# Designing a minibinder for a DinB-like domain-containing protein

Target, from the Terrabacteria group: MTVKEVLVYLLEYTYERKDGAYPPLAIALAGLTAGQASWKPTPERHSIWQIVRHMTQWMEAGMEALAARPQAYADLERSDWGAASGDEKEWQADVARLQADYRRFKERLQAMSEEDLAAMLEPYRGIGRYPAAIRFIKTATHDTYHIGQIRYLRALQGAR

Starting binder: HHDFDDDDDDDDLLEDFEEFFEAMDEAMEEANAEVKAYIEELERLADDGGSEEEILEQILAFALRMIEFMDQMKESMDELIEELEASS

This is the structural model for those sequences.
């Protein structure tokens, strides 16, 4: 079993597979309106829309790093968690962007050799280095967490 | 039947919400600590002259470990969401 095979399974397990009650990304977002996506449980917590933009920002940053264009970590932190609101068209565009980014991220993985996966990556300027394979593991783990948050926020709105 | 304006239901829902996010934050901190520990081990292996095959072997072990962690996280989330839905 190669590292690539396990990482492809990891991505599919995170974003595509329905195992038990845990939804894939498309199901977690399906049918949400812009209003539901912008709803915040408290002023201190993030909306589903903010979570979607957050997932998008960090997945794109990972793809830039894999393309040898690491971004400054401070810039990513500064743009993180900005306001997320708008009309239904803007909401659906952000959903489509995240889904398209995941397809590109998976395609990037599938195109890499075992040697590419072992090669050291600079994930952000000045943060250090680790094997490129770690980028996929970190993103999948991070987004498992956020898919869970999206599911909970949907359920919370139904309980209200 | 009841005599007061009682908002205990709102307090319970807010408390359940905070418990969920605290559990999620803690789970992510554990995941980040696992990732950091594995990255430090990979750096040590590379510094000690470890081969590409040895590095790939460690990455494979780490990926399998993280799948187990994600299974546990998903199961915990499912339980919390089911509790929320049962109370609605």
């Amino acid at each position: 079993m190669t590292v690539k095979e396990v990482l492809v399974y990891l991505l599919e397990y995170t974003y595509e597979r329905k195992d038990g009650a845990y939804p894939p990304l498309a199901i977690a977002l399906a049918g949400l309106t812009a209003g539901q996506a912008s709803w915040k449980p408290t002023p201190e917590r993030h909306s589903i829309w903010q979570i979607v933009r957050h997932m998008t920002q960090w997945m794109e940053a990972g793809m830039e790093a894999l393309a040898a264009r690491p971004q400054a970590y401070a810039d990513l932190e500064r743009s993180d968690w900005g306001a997320a609101s708008g009309d239904e068209k803007e909401w659906q565009a952000d959903v489509a962007r995240l889904q398209a980014d995941y397809r590109r991220f998976k395609e990037r993985l599938q195109a890499m050799s075992e040697e590419d996966l072992a090669a050291m990556l600079e994930p952000y300027r000045g943060i250090g280095r680790y094997p490129a394979a770690i980028r996929f593991i970190k993103t999948a783990t991070h987004d498992t967490y956020h898919i869970g948050q999206i599911r909970y926020l949907r359920a919370l709105q139904g309980a209200r | 039947h009841h005599d007061f304006d009682d908002d205990d239901d709102d307090d319970d829902l807010l408390e359940d919400f905070e418990e969920f996010f605290e559990a999620m934050d803690e789970a992510m901190e554990e995941a980040n600590a696992e990732v950091k520990a594995y990255i430090e081990e990979l750096e040590r292996l590379a510094d000690d002259g470890g081969s590409e095959e040895e590095i790939l072997e460690q990455i494979l072990a780490f990926a399998l470990r993280m799948i187990e962690f994600m299974d546990q996280m998903k199961e915990s989330m499912d339980e919390l969401i089911e509790e929320l839905e049962a109370s609605s």

All structures and binding effects here are computational predictions, not experimental measurements.

## 1. L13→I, K74→W

Binder L13, in helix 1, touches target L156. Binder K74, in helix 2, meets target Y13, Y22 and T144 and hydrogen-bonds to Y13's backbone. How does the mutant's predicted binding compare with the starting design's?

Result: It binds comparably. Isoleucine keeps its contact, while tryptophan loses the hydrogen bond but reaches target I147, perhaps an even trade. The start remains the reference, the best design so far, on which each mutant is built.

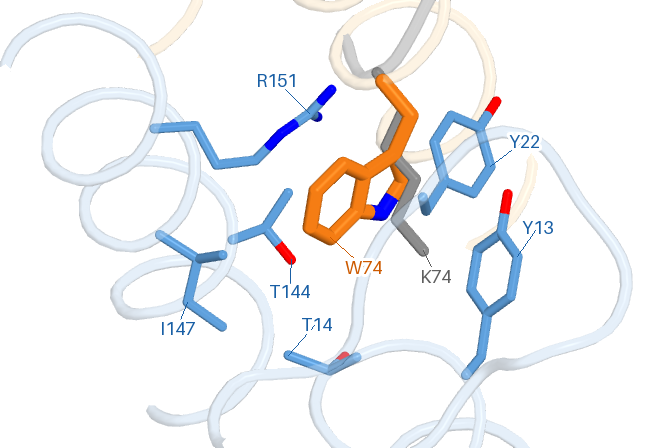
K74→W near target Y13, Y22, T144 and I147, with the old side chain gray, the new one orange and target residues blue. Dashes in these pictures mark polar contacts in a single prediction; the text follows the consensus of the predictions, so the two can differ.

## 2. D16→S, M73→F, D78→P

Binder D16 has a backbone hydrogen bond with target Y152, M73 touches target T144 and Y145, and D78 forms a salt bridge with target R151. Where is this mutant predicted to land relative to the reference?

Result: Below it. Serine only grazes Y152, phenylalanine trades T144 for target Y22, and proline loses the bridge. Lacking a backbone NH, proline may distort helix 2, though its effect is not isolated.

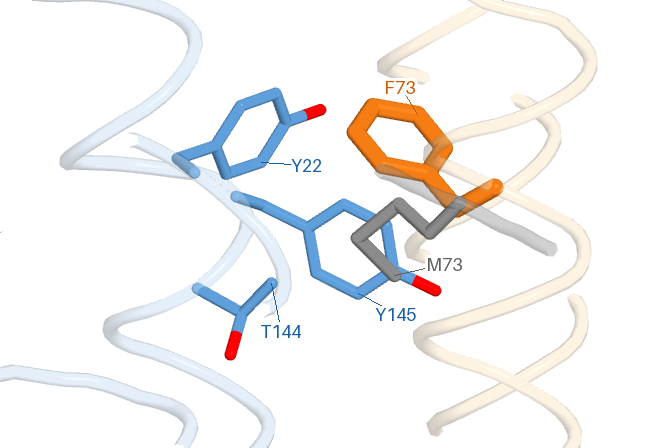
M73→F beside target Y22, T144 and Y145.

## 3. F20→R, K74→L, D78→N

Binder F20 rests against target Q149 and Y152, K74 bonds to target Y13's backbone, and D78 pairs with target R151. Is this mutant predicted to be a poorer binder?

Result: No, an equivalent one. Arginine makes no lasting contact, and leucine keeps lysine's packing without its bond. Asparagine hydrogen-bonds to R151 and touches target Y22, suggesting that a neutral polar partner can suffice.

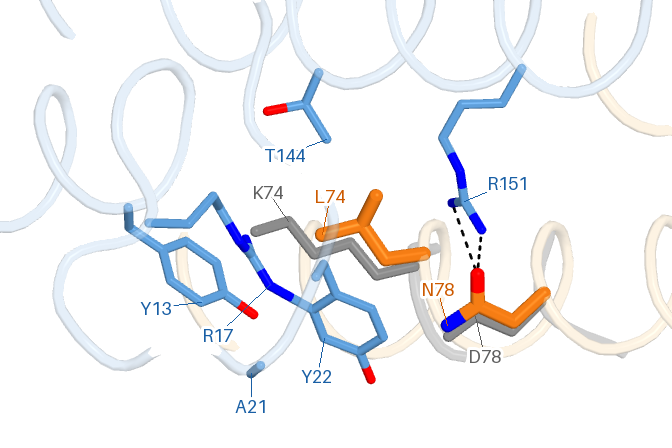
K74→L and D78→N near target Y13, Y22, T144 and R151.

## 4. F21→T, I55→A, L60→A

Binder F21 contacts target R45, Q149 and L153, I55 brushes target A118 and P131, and L60 covers target V3 and V6. Do these substitutions sacrifice predicted binding strength?

Result: No, strength is preserved. Threonine retains only R45, A60 only V3, and A55 nothing steady. Binder D25 loses its salt bridge to R45, but new contacts elsewhere, including binder L13 with target A159, may compensate.

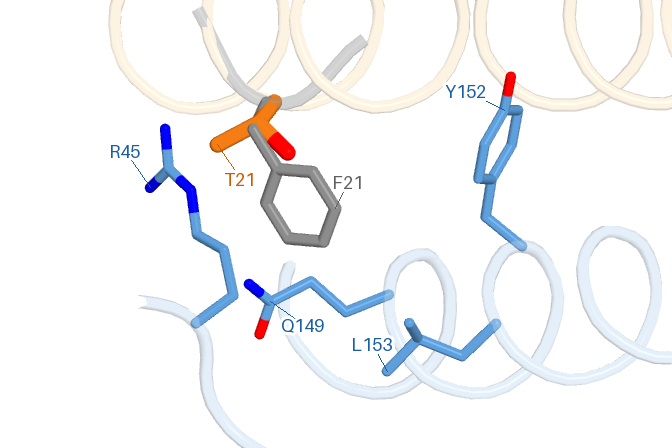
F21→T with target R45, Q149, Y152 and L153.

## 5. F20→L, I39→W, M66→R

Binder F20 meets target Q149 and Y152, I39 meets target Y130 and I134, and M66 meets target I137 and T141. Does this mutant enhance predicted binding?

Result: No, it is essentially unaltered. Leucine keeps Y152, and tryptophan exchanges I134 for target K138. Arginine retains methionine's partners, probably because its long hydrocarbon stem can pack similarly.

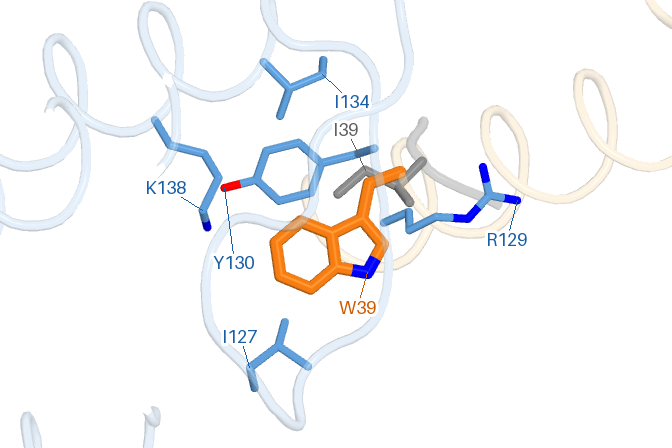
I39→W near target Y130, I134 and K138.

## 6. E18→P, I55→S

Binder E18 lightly touches target R45, and I55 skims target A118 and P131. How does modelled binding compare after these substitutions?

Result: It is worse than the reference's. Neither new residue holds a contact, and binder F21 and D25 lose their interactions with R45. Proline may disturb helix 1, although serine, also a weak helix former, could contribute.

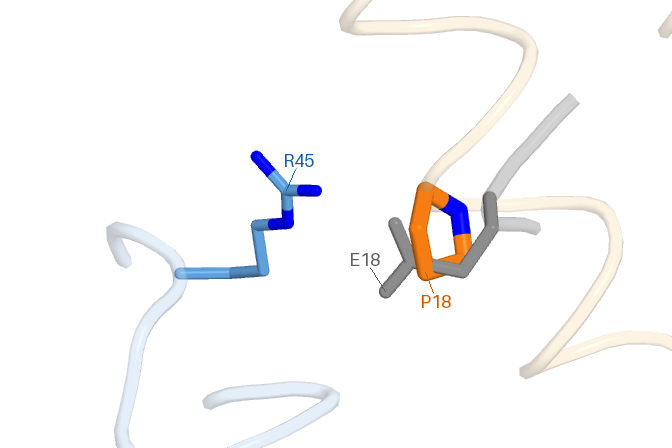
E18→P beside target R45.

## 7. M66→T, I81→Y, L84→P

Binder M66 touches target I137 and T141. Near the end of helix 2, I81 meets target R151 and Y152, while L84 nestles among target Y152, A155, L156 and A159. Where does this mutant land in the predictions?

Result: Below the reference. Threonine trades T141 for target L10 and tyrosine adds A155, but proline loses all of leucine's contacts. That vacated hydrophobic patch and a strained helix are plausible causes.

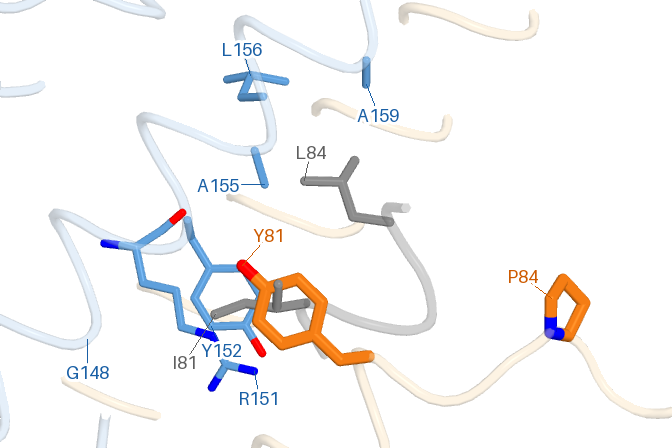
I81→Y and L84→P near target R151, Y152, A155 and L156.

## 8. D16→L, F21→Y, M70→I

Binder D16 has its backbone bond with target Y152, F21 contacts target R45, Q149 and L153, and M70 touches target L10 and Y13. Is this mutant expected to bind more poorly?

Result: No, it binds better and becomes the reference. Leucine keeps the backbone bond, and tyrosine gives up L153 but hydrogen-bonds to Q149. Isoleucine leaves L10, keeps Y13 and gains target A140, T141 and T144. Broader packing and the added bond may both help, but no substitution can be credited alone.

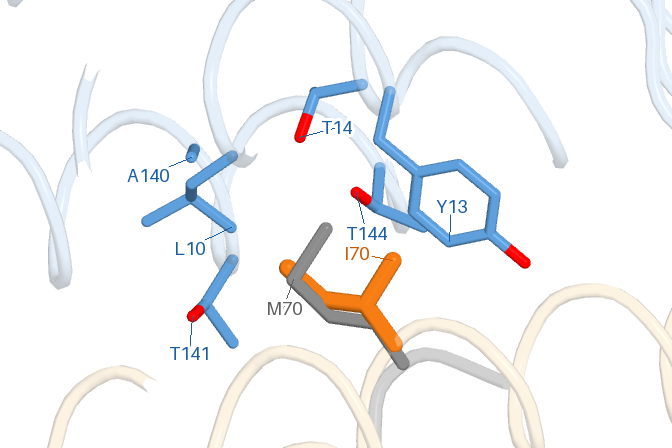
M70→I among target L10, Y13, A140, T141 and T144.

## 9. L14→F, E52→K, L56→M

Binder L14 touches target T42, E52 lies near the like-charged target E115, and L56 contacts target V3, E114 and A118. Is predicted strength sacrificed here?

Result: No, it is preserved. Phenylalanine loses contact, and methionine keeps leucine's partners. Lysine removes the like-charge pairing but hardly reaches E115, which may be why the charge reversal brings no evident gain.

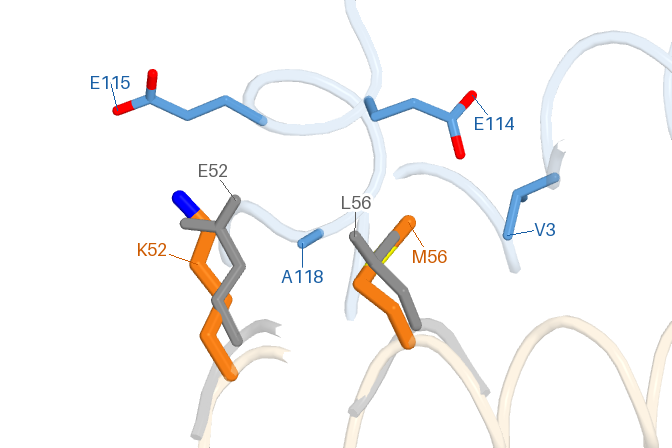
L56→M and E52→K near target V3, E114, E115 and A118.

## 10. F17→I, I59→W

Binder F17 spans target P41, R45, Y152, L153 and L156. In helix 2, I59 sits against target V3, P131 and A133. Is modelled binding enhanced?

Result: No, it is greatly diminished. I17 retains only L156, while tryptophan adds target L7, I134 and I137. Losing the aromatic ring at 17 may remove an anchor, or tryptophan may crowd its site despite the added contacts; this pair cannot separate the two.

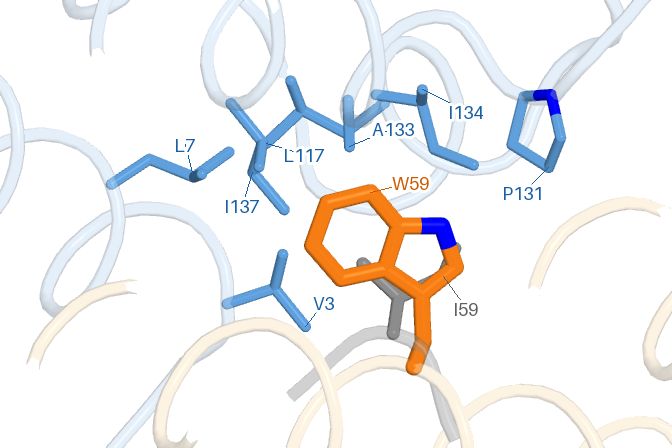
I59→W among target V3, L7, P131, A133, I134 and I137.

## 11. L16→V, L42→N, D71→I

Binder L16 has the backbone bond with target Y152, L42 touches target P131 and I134, and D71 hydrogen-bonds to target Y13. How does this mutant's predicted binding compare?

Result: It is comparable to the reference's. Valine preserves the backbone bond, asparagine keeps only P131, and isoleucine touches Y13 without bonding. Binder Y38 now meets I134, possibly filling in for L42.

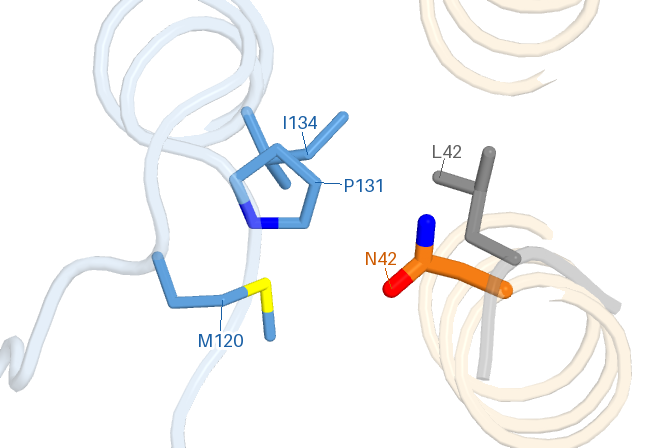
L42→N near target P131 and I134.

## 12. I39→V, F62→I, I67→A

Binder I39 contacts target Y130 and I134, F62 contacts target I134 and I137, and I67 contacts target Y9 and L10. Where is this mutant predicted to land?

Result: On par with the reference. V39 and I62 keep their predecessors' partners, while alanine scarcely reaches its own. Smaller hydrophobic side chains apparently suffice here.

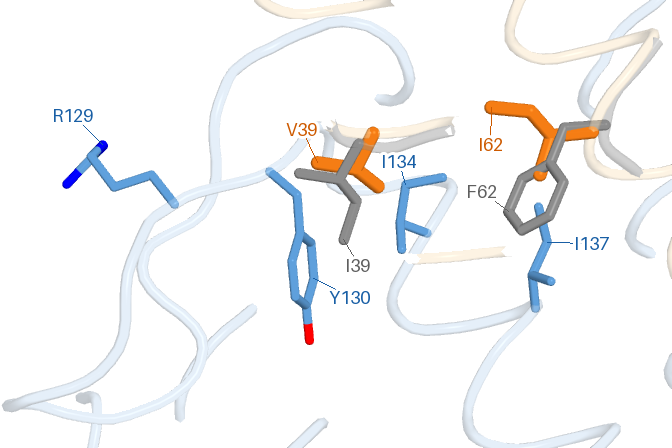
I39→V and F62→I beside target Y130, I134 and I137.

## 13. F62→Y, A63→L, L80→F

Binder F62 rests on target I134 and I137, A63 touches I137, and L80 grazes target Y152. Is this a poorer binder in the model?

Result: No, an equivalent one. Tyrosine keeps the same partners, F80 settles against Y152, and L63 adds target V6, L7 and L10. Binder L60 and L64 lose contacts with target V3 and V6, respectively, so the extra bulk may merely redistribute packing.

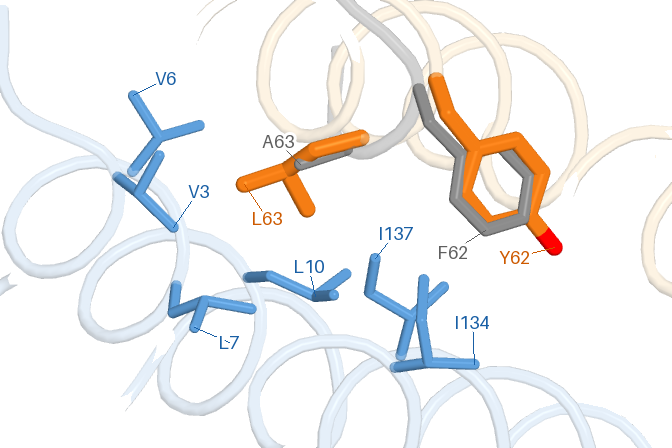
A63→L and F62→Y near target V6, L7, L10, I134 and I137.

## 14. F62→L, L64→I

Binder F62 contacts target I134 and I137, and L64 touches target V6. Do these substitutions cost predicted strength?

Result: No, strength improves, and this mutant becomes the reference. L62 keeps only I137, I64 just brushes V6, and binder F69 gains target T141. The contacts do not readily explain the improvement, particularly as F69 also makes that contact in mutant 13.

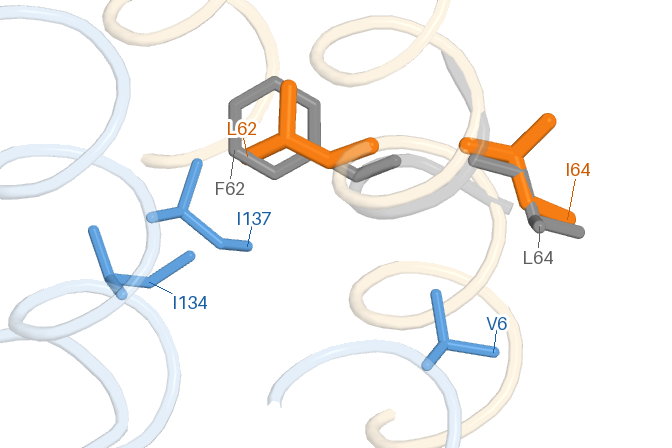
F62→L and L64→I with target V6, I134 and I137.

## 15. F4→W, M28→Y, K36→D

Binder F4 and K36 have no lasting target contacts, while M28, in helix 1, touches target T141 and Y145. Is predicted binding enhanced?

Result: No, it is essentially unaltered. Tryptophan stays unengaged, tyrosine adds target H142, and aspartate forms a salt bridge with target K138. The cost of stripping water from the charges may offset that bridge.

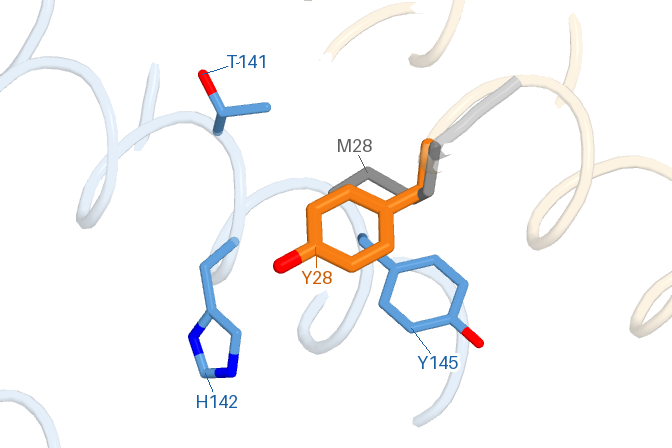
M28→Y beside target T141, H142 and Y145.

## 16. M77→Q, L84→V

Binder M77 lies against target Y22, T144, Y145 and G148, and L84 against target Y152, A155, L156 and A159. How does computed binding compare after the changes?

Result: It matches the reference's. Glutamine loses Y145 but hydrogen-bonds to T144's backbone and target R151, perhaps replacing packing with polar interactions. Valine loses only A159, largely preserving the hydrophobic patch.

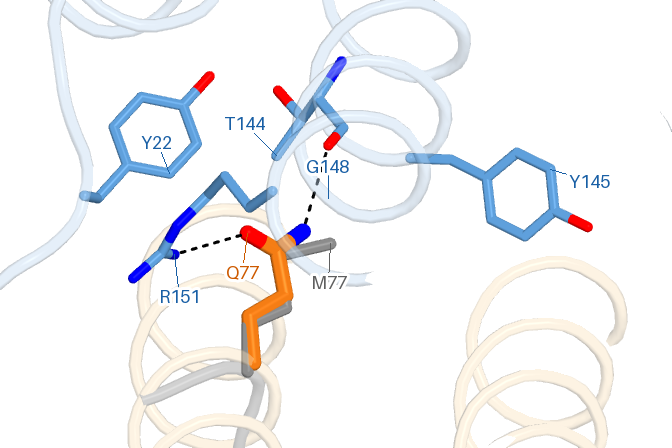
M77→Q among target Y22, T144, Y145, G148 and R151.

## 17. K74→Q, M77→Q, L84→V

This mutant repeats the previous substitutions and also replaces binder K74, which touches target Y13 and Y22 and bonds to Y13's backbone. Where is it predicted to land?

Result: On par with the reference. Q74 reproduces lysine's interactions, suggesting that the charge is dispensable. Q77 keeps target G148 and the bond to T144's backbone, though not Y22 or R151, and V84 packs as before.

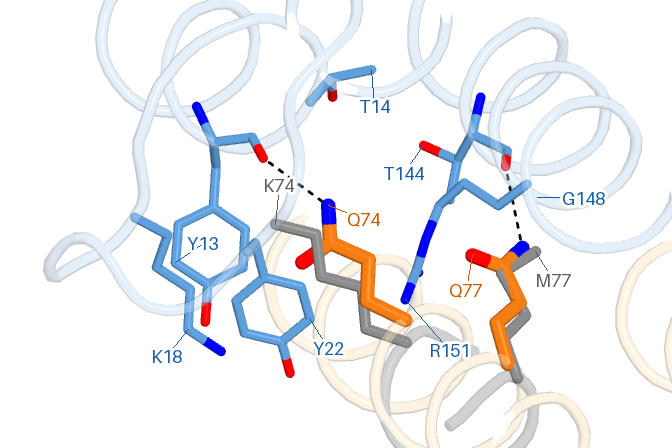
K74→Q and M77→Q near target Y13, Y22, T144 and G148.

## The best design

Mutant 14 is the best overall, carrying D16→L, F21→Y, M70→I, F62→L and L64→I. It is predicted to bind better than the start, with a confidently modelled interface.

Final binder: HHDFDDDDDDDDLLELFEEFYEAMDEAMEEANAEVKAYIEELERLADDGGSEEEILEQILALAIRMIEFIDQMKESMDELIEELEASS

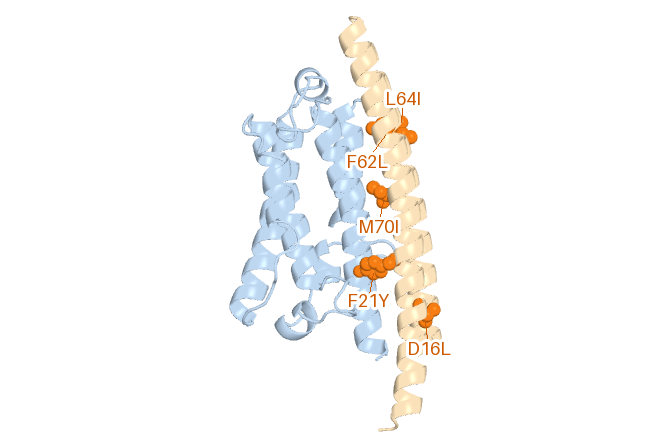
The final complex, with the target pale blue, the binder pale orange and side chains that differ from the start as orange spheres.

## What this target wants

The predictions favor intact helices presenting mostly hydrophobic side chains. On binder helix 1, they favor an aromatic at 17, spanning target P41, R45, Y152 and L156, and a tyrosine at 21 beside target Q149. On helix 2, they favor medium aliphatic residues: at 59 against target V3, P131 and A133, at 62 against target I137, at 70 against target Y13 and T144, and leucine or valine at 84 against target Y152 and L156. These preferences are inferred from combined substitutions.

Binder positions 20, 39, 74 and 77 accept varied chemistry, and 78 accepts aspartate or asparagine opposite target R151. Extra contacts or salt bridges do not reliably improve predicted binding. Avoid proline within the helices, present at 18, 78 or 84 in mutants that fare worse, and above all the pairing of F17→I with I59→W.